Nanobody substitutions against a Pseudomonas DUF3969 family protein

The target was a DUF3969 family protein from Pseudomonas, possibly a single domain of it. The site was a mostly helical surface where hydrophobic side chains lay among lysines and other polar residues, with one histidine supplied by a loop.

Target sequence: MKMICVPLTLEAMRLLDINDCPDSLLETIHLTDEDYKKLLISGAVETINNTLGKIIDDYEDESINTNEDLIKALAIFKDHLTPENSSIMKKLIHLNTIAIKNHTGLFFFF

Starting nanobody (VHH) sequence: QVQLQESGGGLVQPGGSLRLSCAASGSITNVFLTGWYRQTPGNQRELVATILSDGGAFYADSLKGRFTISRENAENTVYLQMNSLKPEDTAIYYCKYLLDDGDWDFDDYWGQGTQVTVSS

Folding the sequences together gives this model.
Amino acid sequence: MKMICVPLTLEAMRLLDINDCPDSLLETIHLTDEDYKKLLISGAVETINNTLGKIIDDYEDESINTNEDLIKALAIFKDHLTPENSSIMKKLIHLNTIAIKNHTGLFFFF
Amino acid sequence: QVQLQESGGGLVQPGGSLRLSCAASGSITNVFLTGWYRQTPGNQRELVATILSDGGAFYADSLKGRFTISRENAENTVYLQMNSLKPEDTAIYYCKYLLDDGDWDFDDYWGQGTQVTVSS
Repeated sequence: MKMICVPLTLEAMRLLDINDCPDSLLETIHLTDEDYKKLLISGAVETINNTLGKIIDDYEDESINTNEDLIKALAIFKDHLTPENSSIMKKLIHLNTIAIKNHTGLFFFF
Repeated sequence: QVQLQESGGGLVQPGGSLRLSCAASGSITNVFLTGWYRQTPGNQRELVATILSDGGAFYADSLKGRFTISRENAENTVYLQMNSLKPEDTAIYYCKYLLDDGDWDFDDYWGQGTQVTVSS
């Protein structure tokens, strides 16, 4: 099962790093296979990887967790938003804003 | 539409101070984040400082506490106080407003830039 989450506090982010974070301290979206496909087809993940030097893929966990990178990611998601992908992309944009507000990060578990 | 007007740039001696301001015109609501970036020739714009609508501020590590970002909500104006200026601070400084237009539809607005030159 593929998911993307945001720790709601810096302590939650530390707990997530050691795989000990309660679900109540995370904001999480779970991706269906269709949502995952729409996200990949949008080109947003490829653009994030190229622009931010990330490796968001099926094989390893990855995160975006600096203020500058989160702001760049927000712009990338916005630029790749279409009517076709809007339901998943807007959820991801929402998580991105939560990460910025809370000084934490976006965590990808694909 | 939103237009941004930067001011306060110019020529200053090393060790001097400048205060940049960026006023947004038009009906400005739902500001999520504002900030300052700078750019030298041949390089990408780099983050200097950002401030959230709730006042939370973030700074690039290289500033070592010399710069302070602040925001005047009633005037939709963001400021960058730059103290103890060094020649390496010479750059074009751009302000940015990120507006939440509702339903997670953010719009970026950039100013035209203001030159800061630190030279003896």

All structures and binding changes described here were predicted computationally, not observed in experiments. Numbering is sequential along each chain and follows no antibody scheme.

In the starting design, which served as the first lead, CDR1 placed Phe32 against target Thr97, Ile100 and Lys101, and Leu33 against target Ile71. CDR2 met target Asn67, Lys101 and His103, while framework Leu47 lay on target Glu68. In CDR3, Asp103 paired with target Lys90, Trp104 rested on target His94, and Phe106 contacted target Lys78, Ile93 and Thr97.

Round 1 introduced Phe32→Leu/Phe58→Tyr/Phe106→Tyr, and the modelled interaction got stronger. Binder Tyr106 kept the backbone hydrogen bond to target Lys78 and added hydrogen bonds to His94 and Thr97. In CDR2, Tyr58 and the unchanged Asp54 both gained hydrogen bonds to target His103. The smaller Leu32 no longer reached target Ile100, and binder Asp103 lost its salt bridge. Tyrosine plausibly suited this partly polar surface by adding a hydroxyl to an existing ring, though no substitution could be credited separately. The variant became the current lead.

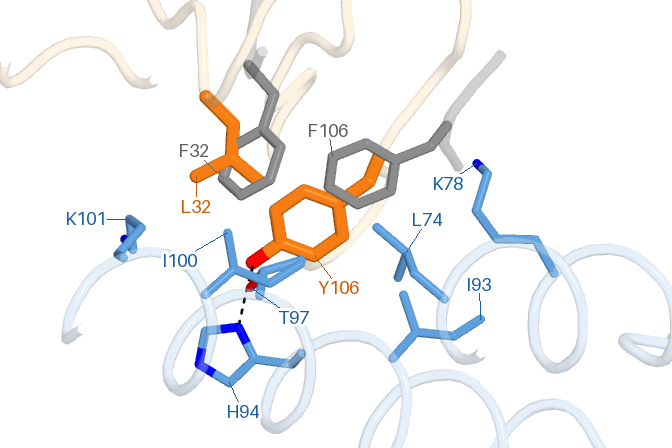
Phe106→Tyr and Phe32→Leu, with old side chains in gray, new ones in orange, and target residues including His94, Thr97 and Lys101 in blue. Only one of the repeated predictions is pictured each time, with dashes for its possible hydrogen bonds; the discussion ignores those that don't recur across predictions.

In round 2, Thr34→Ile/Gly56→Ser/Trp104→Tyr was predicted to strengthen binding. Tyr104 in CDR3 gave up the tryptophan's hydrogen bond to target His94, but packed against Lys90 as well as Lys91 and His94. Its ring may have fitted better along the lysines' hydrocarbon stems. Ile34 in CDR1 made no lasting contact and Ser56 in CDR2 only grazed target His103, although either could have acted indirectly. All three were carried forward.

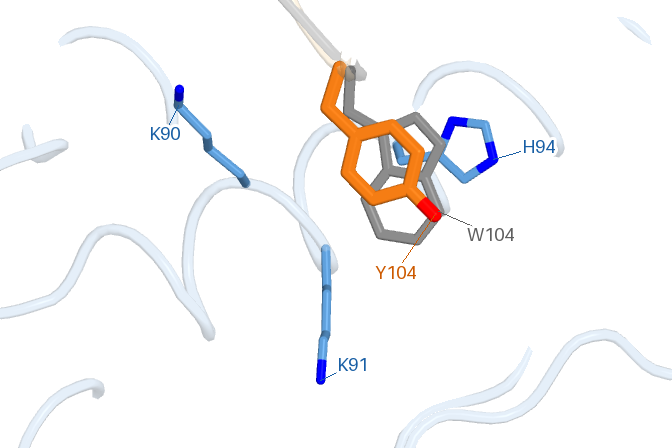
Trp104→Tyr beside target Lys90, Lys91 and His94.

Round 3 tried Val31→Ile/Leu98→Ala/Asp101→Thr, which left predicted binding about the same. Binder positions 31 in CDR1 and 101 in CDR3 had no stable contact before or after, and Ala98 in CDR3 lost only a faint touch on target Leu74 and Lys78. Nearby salt bridges rearranged, and binder Tyr106 lost contact with target His94. The substituted side chains appeared peripheral, and the current lead was kept.

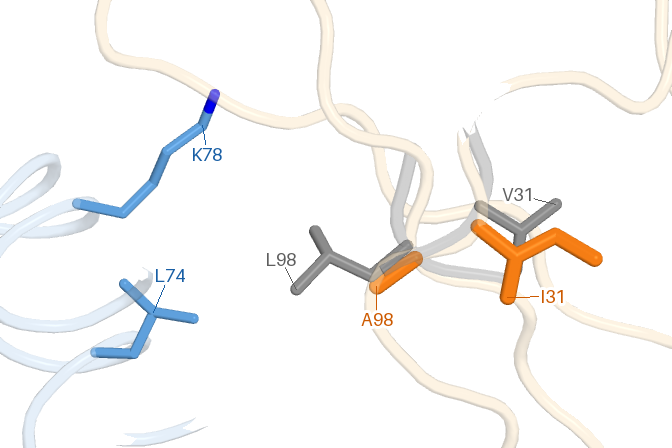
Leu98→Ala and Val31→Ile, shown with target Leu74 and Lys78.

Round 4 made the single substitution Leu32→Ile, which was expected to help. This CDR1 residue lay against target Thr97 and Lys101 in both forms, and binder Tyr106 lost its hydrogen bond to target Thr97, so the contacts did not explain the gain. Isoleucine branches closer to the backbone and may have fitted or steadied the loop better. This design became the current lead.

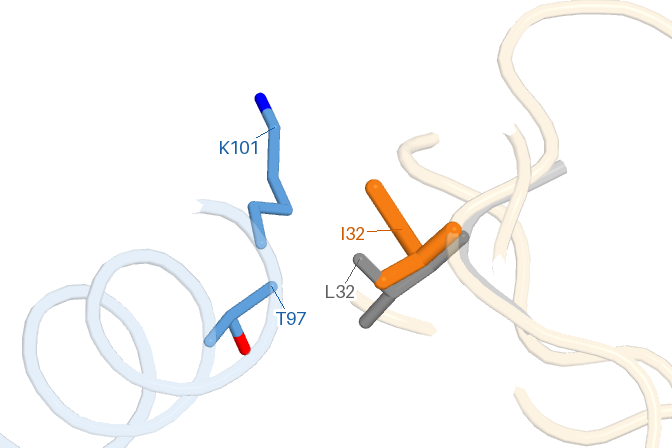
Leu32→Ile next to target Thr97 and Lys101.

With Tyr58→Phe in round 5, the modelled interaction was essentially unchanged. The CDR2 ring still rested on target Asn67 and His103, but its hydrogen bond to His103 was gone. The hydroxyl therefore seemed to contribute little in this setting. The current lead retained Tyr58.

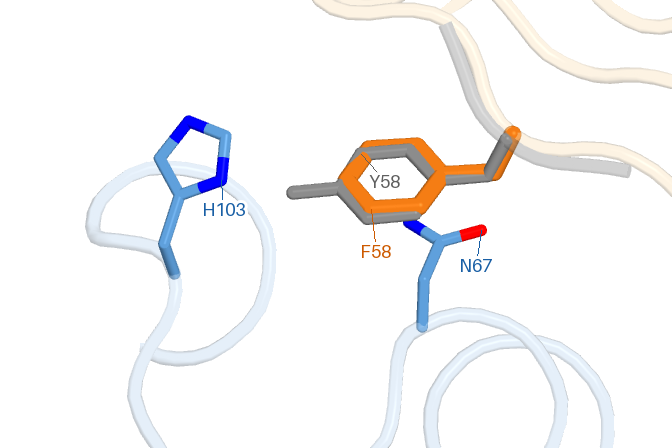
Tyr58→Phe with target Asn67 and His103.

Round 6, Tyr106→Trp, was predicted to weaken binding. The larger CDR3 ring kept the backbone hydrogen bond to target Lys78 and extended its packing to Lys90, but lost the hydrogen bond to His94. Binder Asp105 also lost its salt bridge to target Lys90, and binder Tyr104 came off target Lys91. The indole may have crowded its neighbours, and it was not adopted.

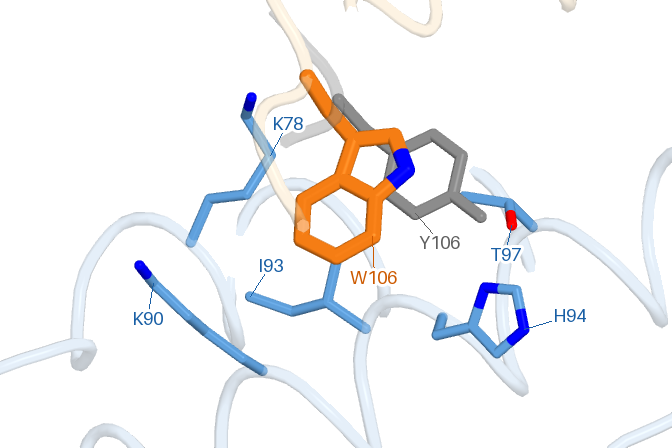
Tyr106→Trp among target Lys78, Lys90, Ile93, His94 and Thr97.

Round 7 combined Leu33→Gln/Ser56→Gly/Tyr104→Phe, and the modelled interaction got much weaker. Gln33 in CDR1 still met target Ile71 but no longer Ile100, and binder Leu47 lost its contact with target Ile71. Phe104 lost target Lys91, while position 56 remained marginal. A polar amide between isoleucines was a plausible cost, though it could not be separated from the other changes. The current lead stood.

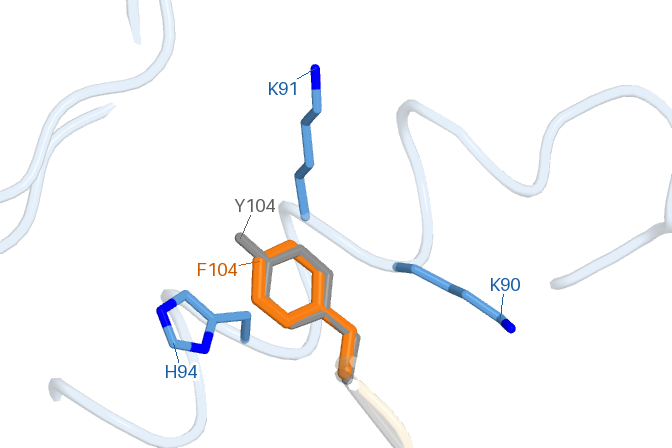
Tyr104→Phe near target Lys90, Lys91 and His94.

Ser56→Gly/Tyr104→Gly/Asp105→Trp, in round 8, was expected to hurt. Glycine at 104 removed the ring's packing on target Lys90, Lys91 and His94, and Trp105 replaced a salt bridge to Lys90 with packing alone. Gly56 made no lasting contact. The new bulk in CDR3 apparently did not make up for the missing ring and charge, and the variant was dropped.

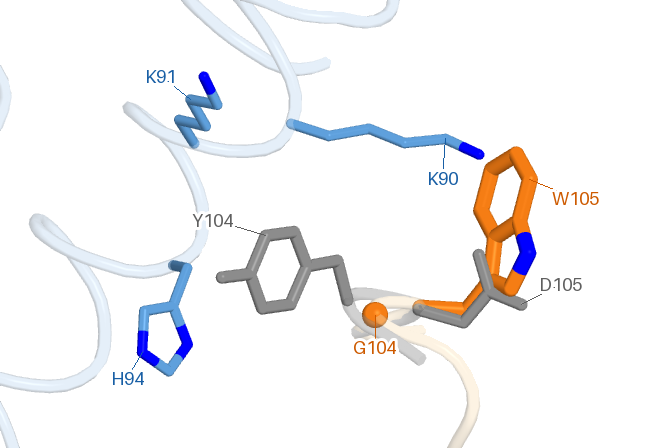
Tyr104→Gly and Asp105→Trp with target Lys90, Lys91 and His94.

In round 9, Thr50→Glu/Leu52→Gly/Tyr106→Glu was predicted to weaken binding greatly. The variant could not be placed reliably on the target, so its contacts were unknown. In the current lead, which was kept, CDR2 Thr50 hydrogen-bonded to target Asn67 and lay on Ile71, while binder Leu52 covered target Ile100. Removing that leucine and putting charges at two packed positions probably disrupted both CDR2 and CDR3 contacts.

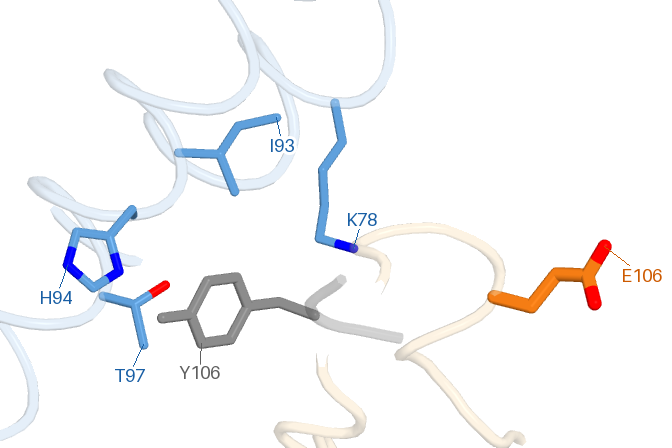
Tyr106→Glu overlaid on the earlier design's pose, with target Lys78, Ile93, His94 and Thr97.

Round 10 brought Thr50→Ser/Asp54→Leu/Tyr59→Asp into CDR2, and the modelled interaction got weaker. Ser50 preserved the hydrogen bond to target Asn67 but, lacking threonine's methyl group, lost Ile71. Leu54 could not replace the aspartate's hydrogen bond to target His103. Asp59 lost a light contact with target Glu68, whose charge may have repelled it. None was carried forward.

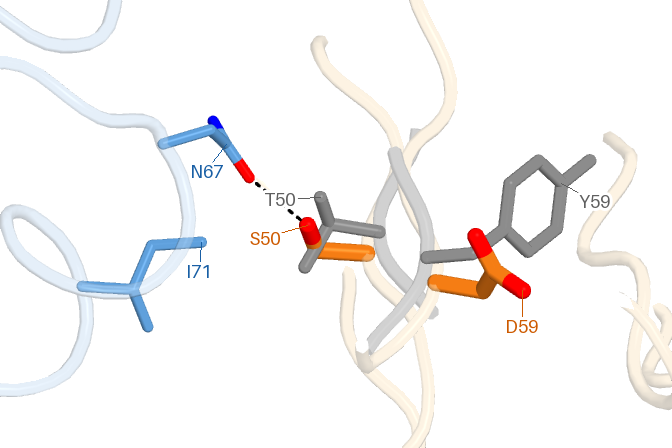
Thr50→Ser and Tyr59→Asp, shown with target Asn67 and Ile71.

Round 11 tested Ser56→Tyr/Tyr106→Ser/Asp108→Tyr, which was expected to hurt badly. No dependable binding arrangement emerged, leaving only the old contacts to reason from. Serine was probably too small to replace the Tyr106 ring on target Ile93, His94 and Thr97, and tyrosine at CDR3 position 108 lacked the charge that had paired with target Lys78. The current lead stayed in place.

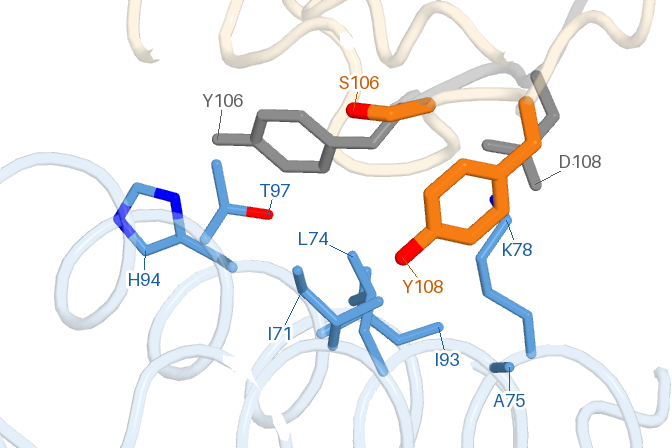
Tyr106→Ser and Asp108→Tyr amid target residues including Lys78, Ile93, His94 and Thr97.

For Thr50→Met/Tyr104→Ala/Tyr106→Leu in round 12, predicted binding was far weaker. The modelled complex was too uncertain to yield contacts. Both CDR3 rings that had covered the target helix around His94 were gone, as was the Thr50 hydroxyl near target Asn67. Any of these losses could have mattered, and the set was discarded.

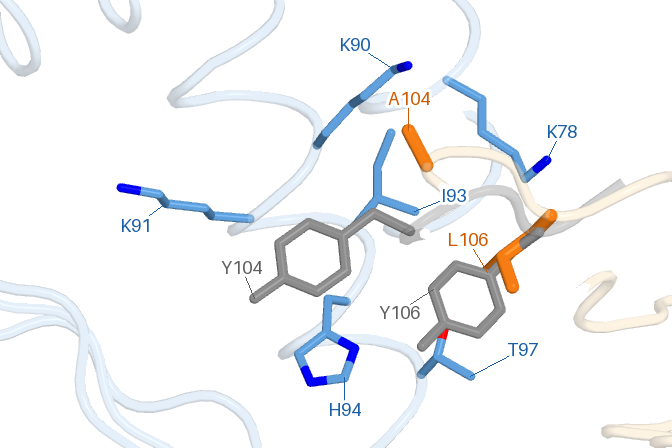
Tyr106→Leu and Tyr104→Ala superimposed on the earlier design's pose, with target residues including Lys90, Ile93 and His94.

Round 13 made Ile32→Leu/Tyr58→Phe/Tyr104→Ile, and the modelled interaction weakened sharply. Ile104 reached only target Lys90, and binder Tyr106 stopped packing on target His94. Leu32 kept its contacts and Phe58 lost its hydrogen bond, while binder Asp100 gained a salt bridge to target Lys101. Since Phe58 alone had been neutral, the likely causes were the reversal of round 4 and the loss of the ring at 104. The current lead was unchanged.

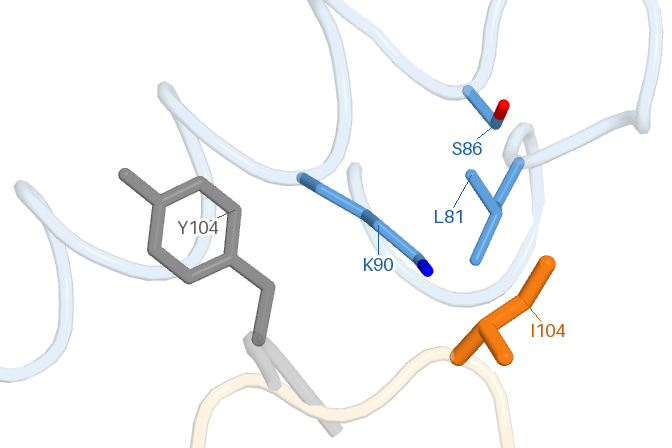
Tyr104→Ile with the old binder overlaid on the new pose, near target Leu81, Ser86 and Lys90.

Leu98→Glu alone, in round 14, was predicted to weaken binding substantially. Where leucine had just brushed target Leu74, glutamate formed a salt bridge with Lys78. However, binder Tyr106 lost its backbone hydrogen bond to that lysine, and binder Thr50 lost its hydrogen bond to target Asn67. The new charge may have drawn Lys78 away from a more useful arrangement, so that an added salt bridge cost more than it gave. Leu98 was retained.

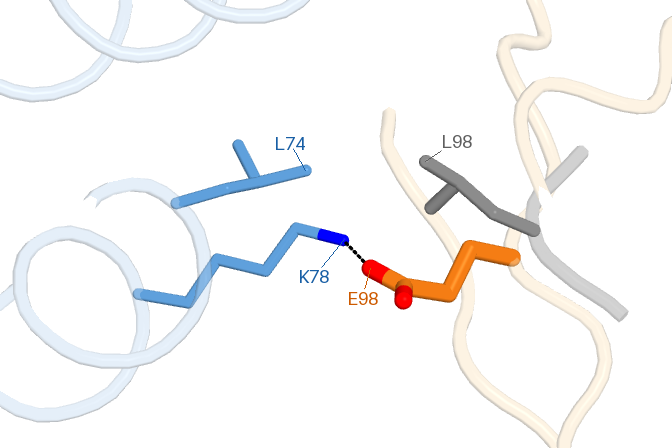
Leu98→Glu beside target Leu74 and Lys78.

In round 15, Ile32→Phe/Leu98→Asp/Asp105→Trp was expected to hurt considerably. Asp98 also paired with target Lys78, and both new aromatic residues made wider contacts. Yet Trp105 gave up the salt bridge to target Lys90, and binder Tyr104 shifted from target Lys91 and His94 to Lys78 and Ile93. This suggested a displaced CDR3 and agreed with round 14 on an acid at 98, without isolating it. The variant was set aside.

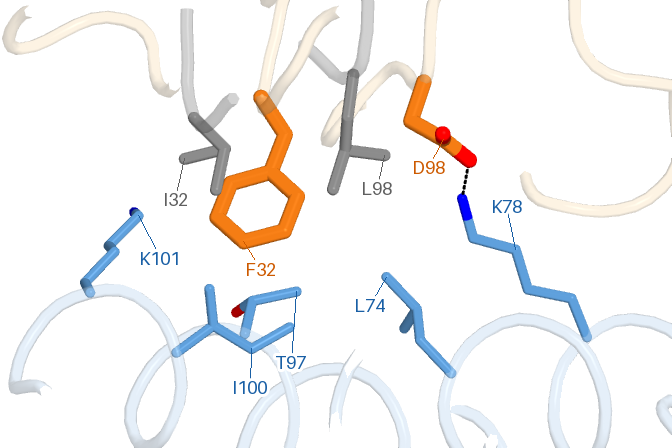
Ile32→Phe and Leu98→Asp with target Leu74, Lys78, Thr97, Ile100 and Lys101.

Round 16 applied Asp54→Gly/Ser56→Met/Tyr59→Gln to CDR2, giving a weaker modelled interaction. Met56 packed against target His103, but that histidine lost its hydrogen bond with binder Asp54 and its packing with binder Tyr58. Gln59 made no stable contact. As in round 10, positions 54 and 59 changed together, so the value of Asp54 remained an inference. The current lead held.

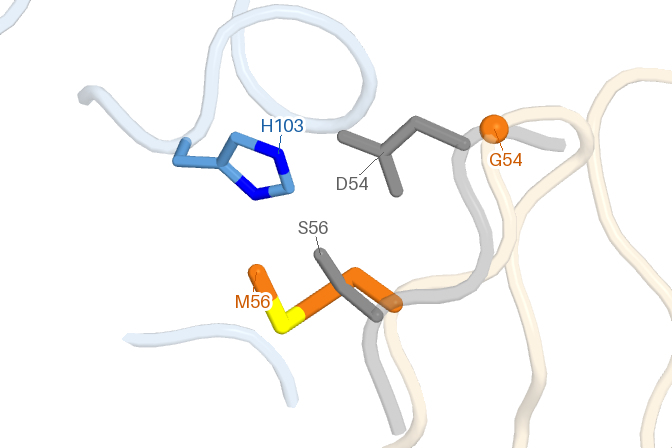
Ser56→Met and Asp54→Gly around target His103.

Leu52→Phe/Asp105→Asn/Asp108→Thr, in round 17, was predicted to weaken binding severely. The nanobody had no trustworthy placement on the target. Neutral residues had replaced the CDR3 aspartates that paired with target Lys90 and Lys78, and phenylalanine may have been too bulky for the leucine's place on target Ile100. These substitutions were not kept.

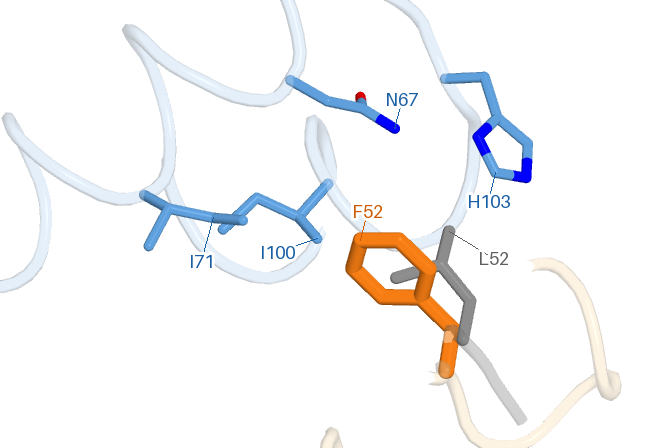
Leu52→Phe with target Asn67, Ile71, Ile100 and His103.

Round 18 tried Ile32→Phe/Tyr58→Phe/Tyr104→Phe, and the modelled interaction got weaker. Phe104 kept the tyrosine's packing partners, but Phe58 lost target His103 and Phe32 exchanged target Lys101 for Ile100. Binder Leu33 came away from target Ile71 and Ile100, and binder Thr50 lost its hydrogen bond to target Asn67. The larger residue at 32 may have pushed its neighbour off the surface. The current lead was kept.

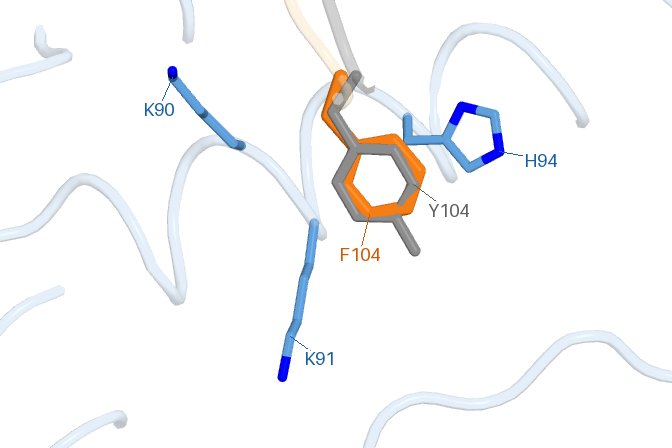
Tyr104→Phe alongside target Lys90, Lys91 and His94.

The best design overall was the lead from round 4, carrying Phe32→Ile/Thr34→Ile/Gly56→Ser/Phe58→Tyr/Trp104→Tyr/Phe106→Tyr. It was predicted to bind much more strongly than the starting nanobody, with moderate confidence in the modelled interface.

Final sequence: QVQLQESGGGLVQPGGSLRLSCAASGSITNVILIGWYRQTPGNQRELVATILSDGSAYYADSLKGRFTISRENAENTVYLQMNSLKPEDTAIYYCKYLLDDGDYDYDDYWGQGTQVTVSS

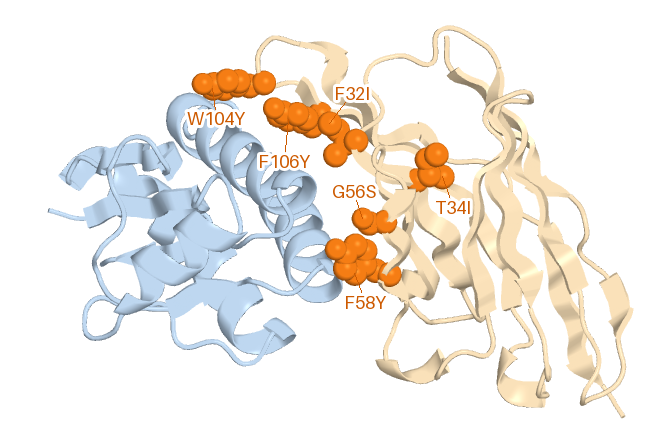
The whole final complex, with the target in pale blue, the binder in pale orange, and side chains that differ from the start as orange spheres.

For this target, the predictions favored a CDR3 with tyrosines at 104 and 106 lying along the helix from target Lys90 to Thr97, and with Asp105 and Asp108 paired to target Lys90 and Lys78, respectively. They favored medium-sized aliphatic residues nearby: binder Ile32 on target Thr97 and Lys101, and binder Leu33 and Leu52 on the patch formed by target Ile71 and Ile100. Around target Asn67 and His103, the preferred binder residues were Thr50, Asp54 and a ring at 58, either tyrosine or phenylalanine. Only positions 32, 58, 98 and 106 were varied alone, so the other preferences were less certain.

The predictions argued against tryptophan at binder position 106 and an acid at 98, even though each made a new contact. Combined substitutions also counted against removing the rings at 104 or 106, neutralizing Asp105 or Asp108, putting a polar residue at 33, or returning to a bulky ring at 32.